Interviewer: What is the target, and where is the site?

Designer: It's a bacterial Smr domain-containing protein, possibly just one domain of it. The site spans a helix, neighbouring strands and their connecting loops. Every structure and binding effect here comes from computation, not measurement.

Interviewer: The target sequence is: MSFSEGDAVTVIKLKKEGVIQKALRGGGYRVAINQLCITCKEDELKASTAVQSGAHRQKRGVKKLASAQVKEIDLHGQSVEKAKELVLEFINQGVLSGETRLHIIHGHGSGKVKTGVHSLLSTLDVAKRFEISRTNSGVTVVYL

The starting binder, a nanobody numbered sequentially along its chain, is: EVQLVESGGGLVQAGGSLRLSCVASGIDVEDSALAWYRQPPGNERDWVATIKPRSTFDADSVKGRFTVSRDNAKNTLYLQMNSLEPEDTATYYCWDYHNAIWGQGTLVTVSS

A model of the two together, with the target as the first chain:
């Protein structure tokens, strides 16, 4: 069914909870997940059945710093599903830190992780563009 | 098979306008993240503009002069280029982010 602004939803393929921000002309919705907005079609969403988290884990894990260093995440050994989850959080943290450029290391293998990551990035409003690194085809550079 | 075919390039005087087209097959432009890039002679390919289902982004160098758009019924991406300058001379390419496919390019030459 249709959704309204403020509705809690699950983004089915990402297994993430979000909140409808707006219905878009021509169909679809802008959905907020943490600090990010993602564009979703109606059939990619379902009404949330989860009780909202009041419990917060300490999520002290992202090492930030080195103002001269480009932030990066290494997706070695991850399934496509887990890689998308990690990238979503990585992008969220980059937005919070004011980063304008991020590196995602996905490797050269079968390309399944790369393809999944690129599919996710295509739906994120904060990603102005992304491209394979000119110096390392196992790395995607994202511009926020 | 995904194909992107650019057209509309040519020779134009500084201050003039052109509209480039990129006809897509194998994808639906309406649901795609697509971009225009350009490669000036002897230089690397530079990003010009991105269009996503509900948003657009422009490089600072073309902001206010170029507009990216699409016609979903014709499955075509456009780049409207106004107030052209000699530094806009380049081969312009259409790009599909998801499939990592480039078009063949269309040459734009801006003379003084």
């Amino acid at each position: 069914m249709s959704f309204s602004e403020g509705d809690a939803v699950t983004v089915i393929k990402l297994k993430k909870e979000g909140v409808i921000q707006k219905a878009l002309r021509g169909g679809g919705y802008r959905v907020a997940i943490n600090q990010l907005c993602i564009t979703c079609k109606e059939d990619e969403l379902k009404a949330s059945t989860a009780v909202q988290s009041g419990a917060h884990r300490q999520k002290r894990g992202v090492k930030k710093l080195a103002s001269a260093q480009v932030k990066e995440i290494d997706l070695h050994g991850q399934s496509v599903e887990k890689a998308k989850e990690l990238v979503l959080e990585f992008i969220n943290q980059g937005v919070l830190s004011g980063e304008t450029r991020l590196h995602i290391i996905h490797g050269h293998g079968s390309g399944k992780v790369k393809t999944g990551v690129h599919s996710l990035l295509s739906t994120l409003d904060v990603a102005k563009r992304f491209e394979i690194s000119r110096t390392n085809s196992g790395v995607t550079v994202v511009y926020l | 098979e995904v194909q992107l075919v650019e057209s509309g390039g040519g020779l134009v005087q500084a201050g003039g306008s052109l509209r480039l087209s990129c006809v897509a097959s194998g994808i639906d432009v309406e649901d795609s993240a697509l971009a225009w890039y350009r490669q000036p002679p002897g230089n690397e390919r530079d990003w010009v503009a991105t269009i996503k289902p509900r948003s657009t982004f422009d490089a600072d160098s073309v902001k206010g002069r170029f507009t990216v758009s699409r016609d979903n019924a014709k499955n075509t991406l456009y780049l409207q280029m106004n107030s052209l300058e000699p530094e806009d001379t380049a081969t312009y390419y259409c790009w599909d982010y998801h499939n990592a496919i480039w078009g063949q390019g269309t040459l734009v030459t801006v003379s003084s």

Assuming a mutant were built with threonine 50 to proline and arginine 54 to lysine in CDR2, plus tyrosine 97 to asparagine in CDR3, would it be predicted to bind better than the start?

Designer: Probably not; it would fall short. Originally, Thr50 hydrogen-bonds to the target's Lys128 backbone, Arg54 rests on its Leu24, and Tyr97 lies against its Arg129 and Phe130. Proline cannot donate that bond and asparagine offers less surface, but the mutant has no reliable pose to show which matters.

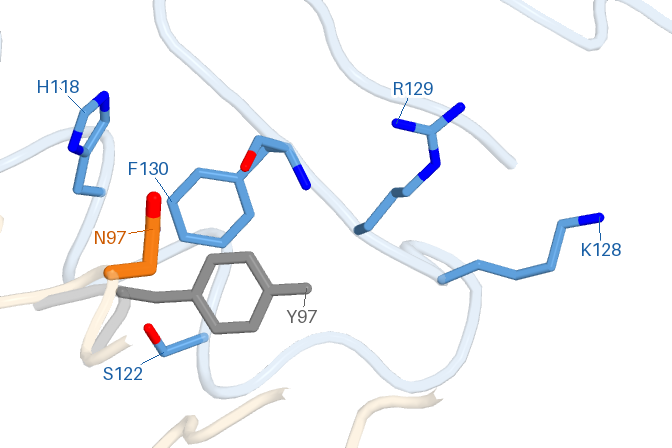
Tyrosine 97 to asparagine, overlaid on the earlier pose near the target's Arg129 and Phe130, with the old side chain gray, the new orange and target residues blue. Each close-up shows one of several predicted models, with close polar atoms joined by dashes; a bond that most other predictions lack is treated as absent in the text.

Interviewer: What happens to binding with phenylalanine 57 to glutamate, in CDR2?

Designer: It probably deteriorates. Phe57 leans on the target's Lys128. Glutamate might seem a natural partner for lysine, yet no dependable pose emerges. Perhaps this spot needs a ring against the lysine's hydrocarbon stem more than an opposite charge.

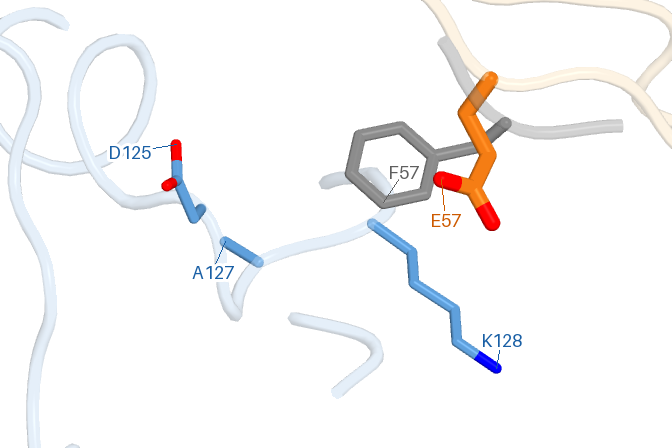
Phenylalanine 57 to glutamate, near the target's Ala127 and Lys128.

Interviewer: What are arginine 54 to valine and tyrosine 97 to serine likely to do together?

Designer: Likely diminish binding. Both side chains shrink, which could cost their contacts with the target's Leu24, Arg129 and Phe130, though the mutant's placement is too uncertain to tell.

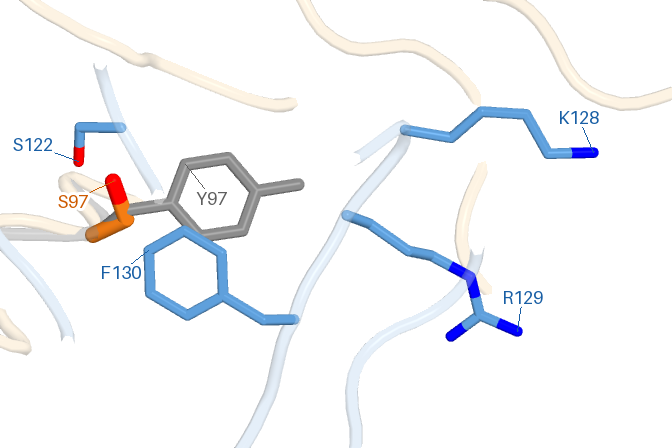
Tyrosine 97 to serine, overlaid on the earlier pose near the target's Arg129 and Phe130.

Interviewer: Is tyrosine 97 to phenylalanine likely to make the binder stickier?

Designer: No, likely less sticky. Only a hydroxyl disappears from the ring that meets the target's Arg129 and Phe130, yet the pose becomes uncertain. The contacts don't explain why.

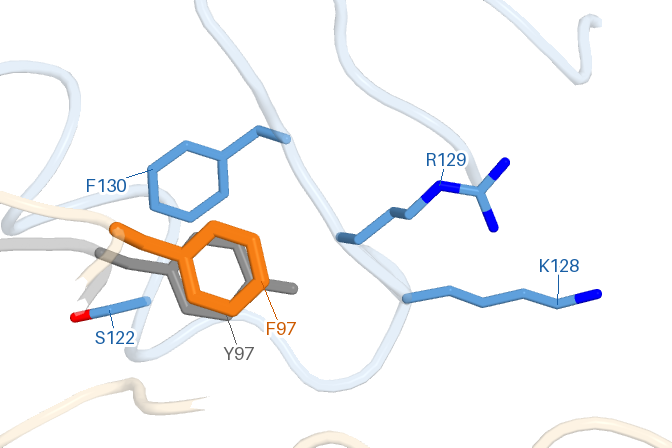
Tyrosine 97 to phenylalanine, near the target's Arg129 and Phe130.

Interviewer: Is a mutant combining that change with aspartate 31 to glycine, in CDR1, expected to be a stronger binder than the start?

Designer: No, it's predicted to be about equivalent. Phe97 keeps tyrosine's contacts with the target's Arg129 and Phe130, so the hydroxyl looks dispensable here. Neither Asp31 nor Gly31 touches the target consistently, so any compensation is presumably indirect. The starting design remains the current lead.

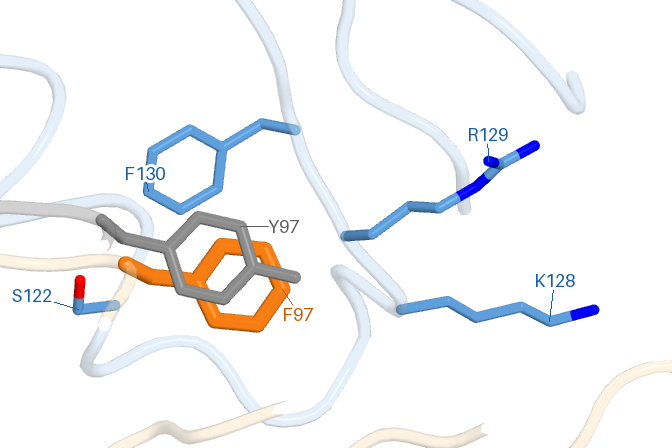
Tyrosine 97 to phenylalanine, beside the target's Lys128, Arg129 and Phe130.

Interviewer: Would a mutant with threonine 50 to serine, arginine 54 to tryptophan and, in CDR3, alanine 100 to glutamate beat the current lead?

Designer: Most likely, yes, by a wide margin. Ser50 preserves the hydrogen bond to the target's Lys128 backbone. Where Arg54 meets only the target's Leu24, Trp54 spreads across Lys22, Ala23, Leu24, Arg30 and Asp125. Its broad ring plausibly suits both leucine and the stems of charged residues. Glu100 adds a hydrogen bond to the target's His118, where alanine has no lasting contact. The credit can't be divided here, and all three changes carry forward.

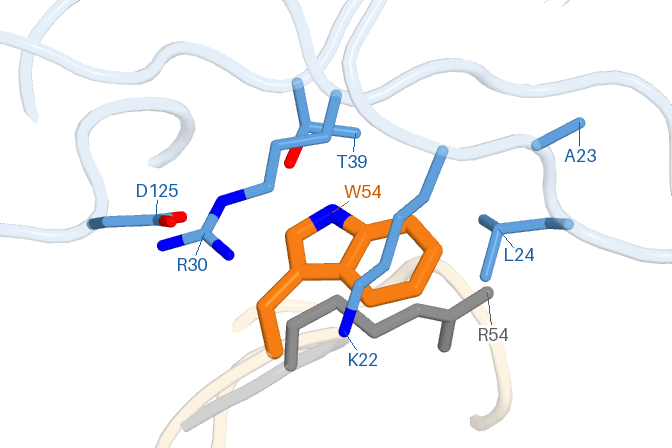
Arginine 54 to tryptophan, with the old binder overlaid on the new pose, near the target's Lys22, Leu24, Arg30 and Asp125.

Interviewer: What happens with aspartate 58 to tyrosine, in CDR2, and tyrosine 97 to methionine?

Designer: Binding probably improves. Position 58 has no consistent target contact either way. Met97 trades the target's Arg129 and Phe130 for Ser122. Meanwhile, the binder's Trp95 reaches the target's Phe130, Trp47 reaches Lys128, and Ser55 bonds to the Asp125 backbone, although the binder's Arg45 loses a backbone hydrogen bond to the target's Arg134. Flexible methionine may let its neighbours settle in, but neither change is isolated. Both join the current lead.

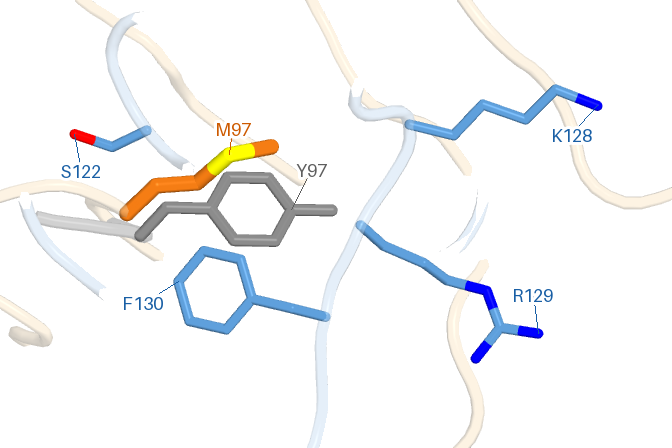
Tyrosine 97 to methionine, near the target's Ser122, Arg129 and Phe130.

Interviewer: What are tryptophan 54 to tyrosine, phenylalanine 57 to histidine and methionine 97 to phenylalanine likely to do?

Designer: Likely diminish binding sharply. Tyr54 keeps the target's Leu24, adds Thr39 and bonds to Arg30 through backbone, but loses Lys22 and Asp125. His57 stays on the target's Lys128 and bonds to its Asp125 backbone. Phe97 moves from the target's Ser122 to Arg129 and Phe130, while the binder's Trp95 loses Phe130. The new bonds apparently don't repay the lost packing.

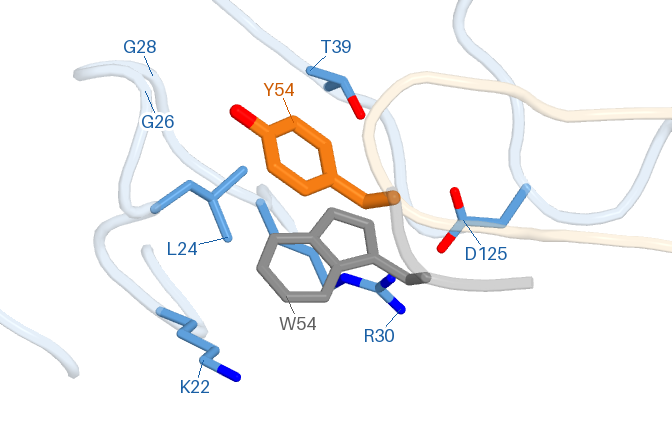
Tryptophan 54 to tyrosine, near the target's Lys22, Leu24, Arg30 and Thr39.

Interviewer: Is aspartate 31 to serine likely to make the binder stickier?

Designer: Yes, likely stickier. In the current lead, Asp31 rests against the target's Leu24, whereas Ser31 only grazes Leu24 and Thr39. The new contacts appear next door: the binder's Glu30 settles on Leu24 and hydrogen-bonds to the target's Arg25 and Gly26 backbone. A small, neutral neighbour may make it easier for Glu30 to approach that loop. Ser31 is kept.

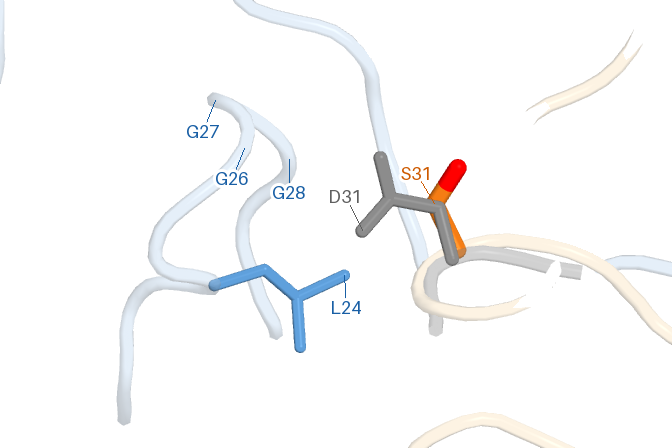
Aspartate 31 to serine, near the target's Leu24 and Gly26.

Interviewer: Is a mutant with alanine 33 to tyrosine, in CDR1, and tryptophan 54 to phenylalanine expected to be a stronger binder?

Designer: No, it's predicted to be much weaker. Ala33 sits against the target's Ser122, and Tyr33 adds Thr39 and Thr123. But Phe54 gives up the target's Ala23 and Asp125, and the binder's Glu30 and His98 each lose a hydrogen bond. Crowding at 33, reduced coverage at 54, or both could be responsible.

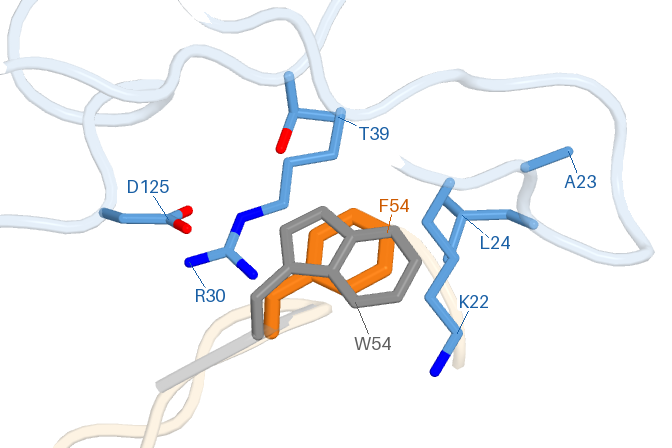
Tryptophan 54 to phenylalanine, near the target's Ala23, Leu24, Arg30 and Asp125.

Interviewer: Would a mutant with serine 31 to proline and serine 50 to glutamate beat the current lead?

Designer: Probably not; it would fall far short. Pro31, like serine, hardly reaches the target. Glu50 loses the hydrogen bond to the target's Lys128 backbone and merely brushes Ala127, Lys128 and Arg129. The binder's Lys52 and Trp54 also shed contacts. A short hydroxyl may fit where a long carboxylate cannot, though proline could contribute too.

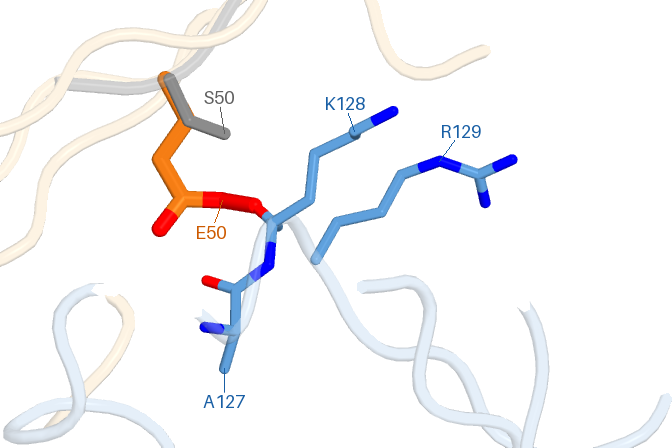
Serine 50 to glutamate, near the target's Ala127, Lys128 and Arg129.

Interviewer: What happens with histidine 98 to glutamine, in CDR3?

Designer: Binding probably stays level. Both residues hydrogen-bond to Ser119 and Ser122 on the target's helix and nestle against Ser119. Glutamine's amide seems able to stand in for histidine's ring nitrogens. The current lead retains His98.

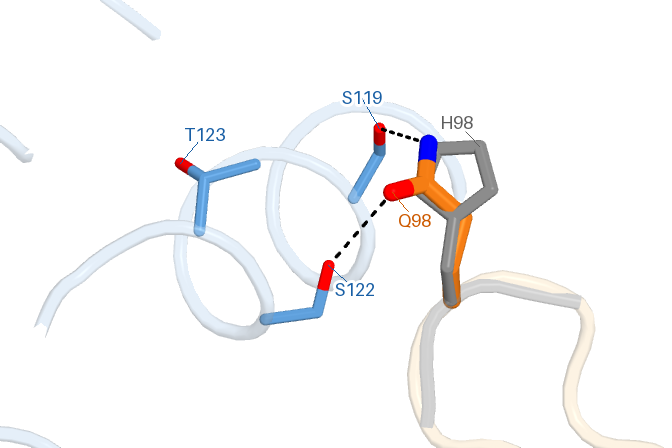
Histidine 98 to glutamine, near the target's Ser119 and Ser122.

Interviewer: What's tryptophan 54 to tyrosine likely to do on its own?

Designer: Likely diminish binding greatly. Tyr54 holds the target's Lys22, Leu24 and Arg30 but misses Ala23 and Asp125, and the binder's Lys52 loses its bond to the target's Ser122 backbone. This isolates position 54: a single ring seems too small to span the patch that tryptophan covers.

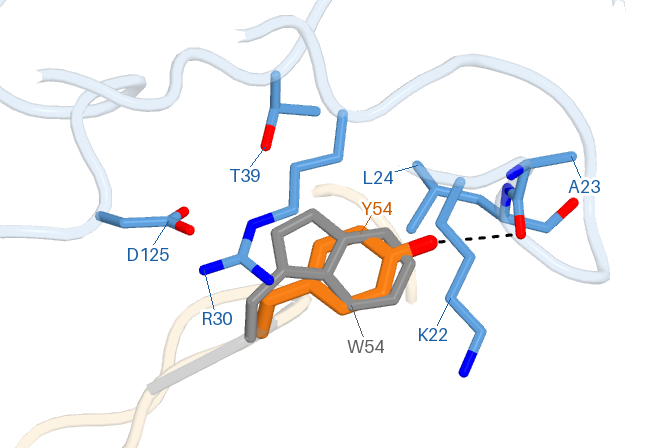
Tryptophan 54 to tyrosine, near the target's Lys22, Ala23, Leu24 and Asp125.

Interviewer: Is glutamate 100 to tyrosine likely to make the binder stickier?

Designer: No, likely far less sticky. Both side chains touch and hydrogen-bond to the target's His118, so local contacts don't explain it. Farther away, the binder's Glu30 loses its bond to the target's Arg25, and Trp54 loses Ala23 and Asp125. The bulky ring may nudge the binder, or the negative charge may matter near the target's Lys114.

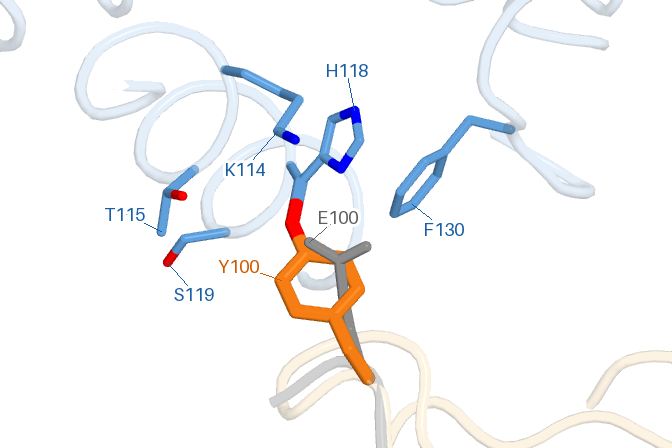
Glutamate 100 to tyrosine, near the target's Lys114 and His118.

Interviewer: Is a mutant with lysine 52 to methionine, in CDR2, and methionine 97 to tyrosine predicted to be a stronger binder?

Designer: No, it's expected to be far weaker. Lys52 hydrogen-bonds to the target's backbone at Leu121, Ser122, Leu124 and Ala127, where a helix ends and exposed carbonyls suit a positive amine. Met52 cannot make those bonds and touches the target's Phe130 instead. Met97 also lies on Phe130 in the current lead, and Tyr97 adds Arg129. Losing the amine is the likelier cause, though it isn't tested alone.

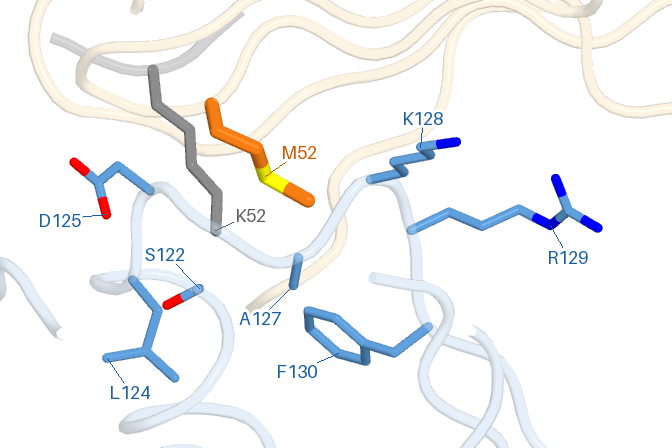
Lysine 52 to methionine, near the target's Ser122, Leu124, Ala127 and Phe130.

Interviewer: Would a mutant with serine 31 to aspartate, tryptophan 54 to arginine and histidine 98 to glutamine beat the current lead?

Designer: Probably not; it would fall well short. Asp31 bonds to the target's Gly26 backbone, while the binder's Glu30 swaps its loop contacts for a salt bridge with the target's Arg25. Arg54 only skims the target's Arg30 and Asp125, and Gln98 loses the serine hydrogen bonds. Since glutamine is tolerated alone, the two reversions are the stronger suspects.

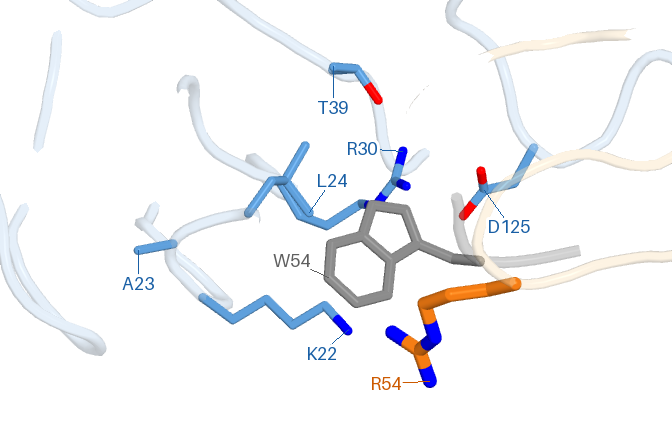
Tryptophan 54 to arginine, near the target's Leu24, Arg30 and Asp125.

Interviewer: What happens with proline 53 to threonine, in CDR2, and histidine 98 to methionine?

Designer: Binding probably deteriorates badly. Pro53 sits on the target's Leu24, which Thr53 scarcely reaches. Met98 still touches the target's Ser119 but loses the hydrogen bonds to it and Ser122. The pose shifts, and the binder's Glu30 leaves the target's loop. Lost rigidity at 53 or lost polarity at 98 could explain it.

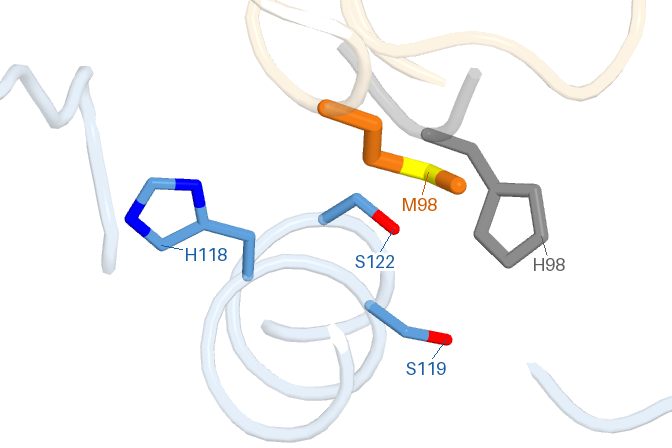
Histidine 98 to methionine, near the target's Ser119 and Ser122.

Interviewer: Which design comes out best overall?

Designer: The one carrying Ser31, Ser50, Trp54, Tyr58, Met97 and Glu100. It has a confidently modelled interface and is predicted to bind far better than the start.

Its sequence is: EVQLVESGGGLVQAGGSLRLSCVASGIDVESSALAWYRQPPGNERDWVASIKPWSTFYADSVKGRFTVSRDNAKNTLYLQMNSLEPEDTATYYCWDMHNEIWGQGTLVTVSS

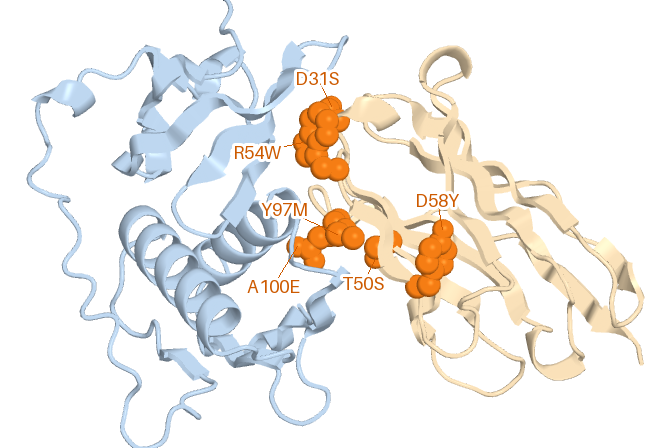
The final complex, with the target pale blue, the binder pale orange and side chains that differ from the start as orange spheres.

Interviewer: What does this target want from a binder?

Designer: The predictions favor an interface centred on CDR2: tryptophan at 54 spanning the target's Leu24 patch and Asp125, lysine at 52 bonding to backbone at the helix end, a small hydroxyl at 50, and phenylalanine at 57 against the target's Lys128. In CDR1, they favor serine at 31, which seems to let the binder's Glu30 engage the target's loop. In CDR3, they favor histidine or glutamine at 98 for the target's serines and glutamate at 100 for its His118. Methionine at 97 is favored only as tested, alongside tyrosine at 58.

They argue against tyrosine at 54 or 100 and glutamate at 57. The evidence against bulk at 33, glutamate at 50, methionine at 52 or 98, and replacing Pro53 is less direct, because those changes come paired with others. Avoid judging a change by its own contacts alone, since several of these seem to act through other residues.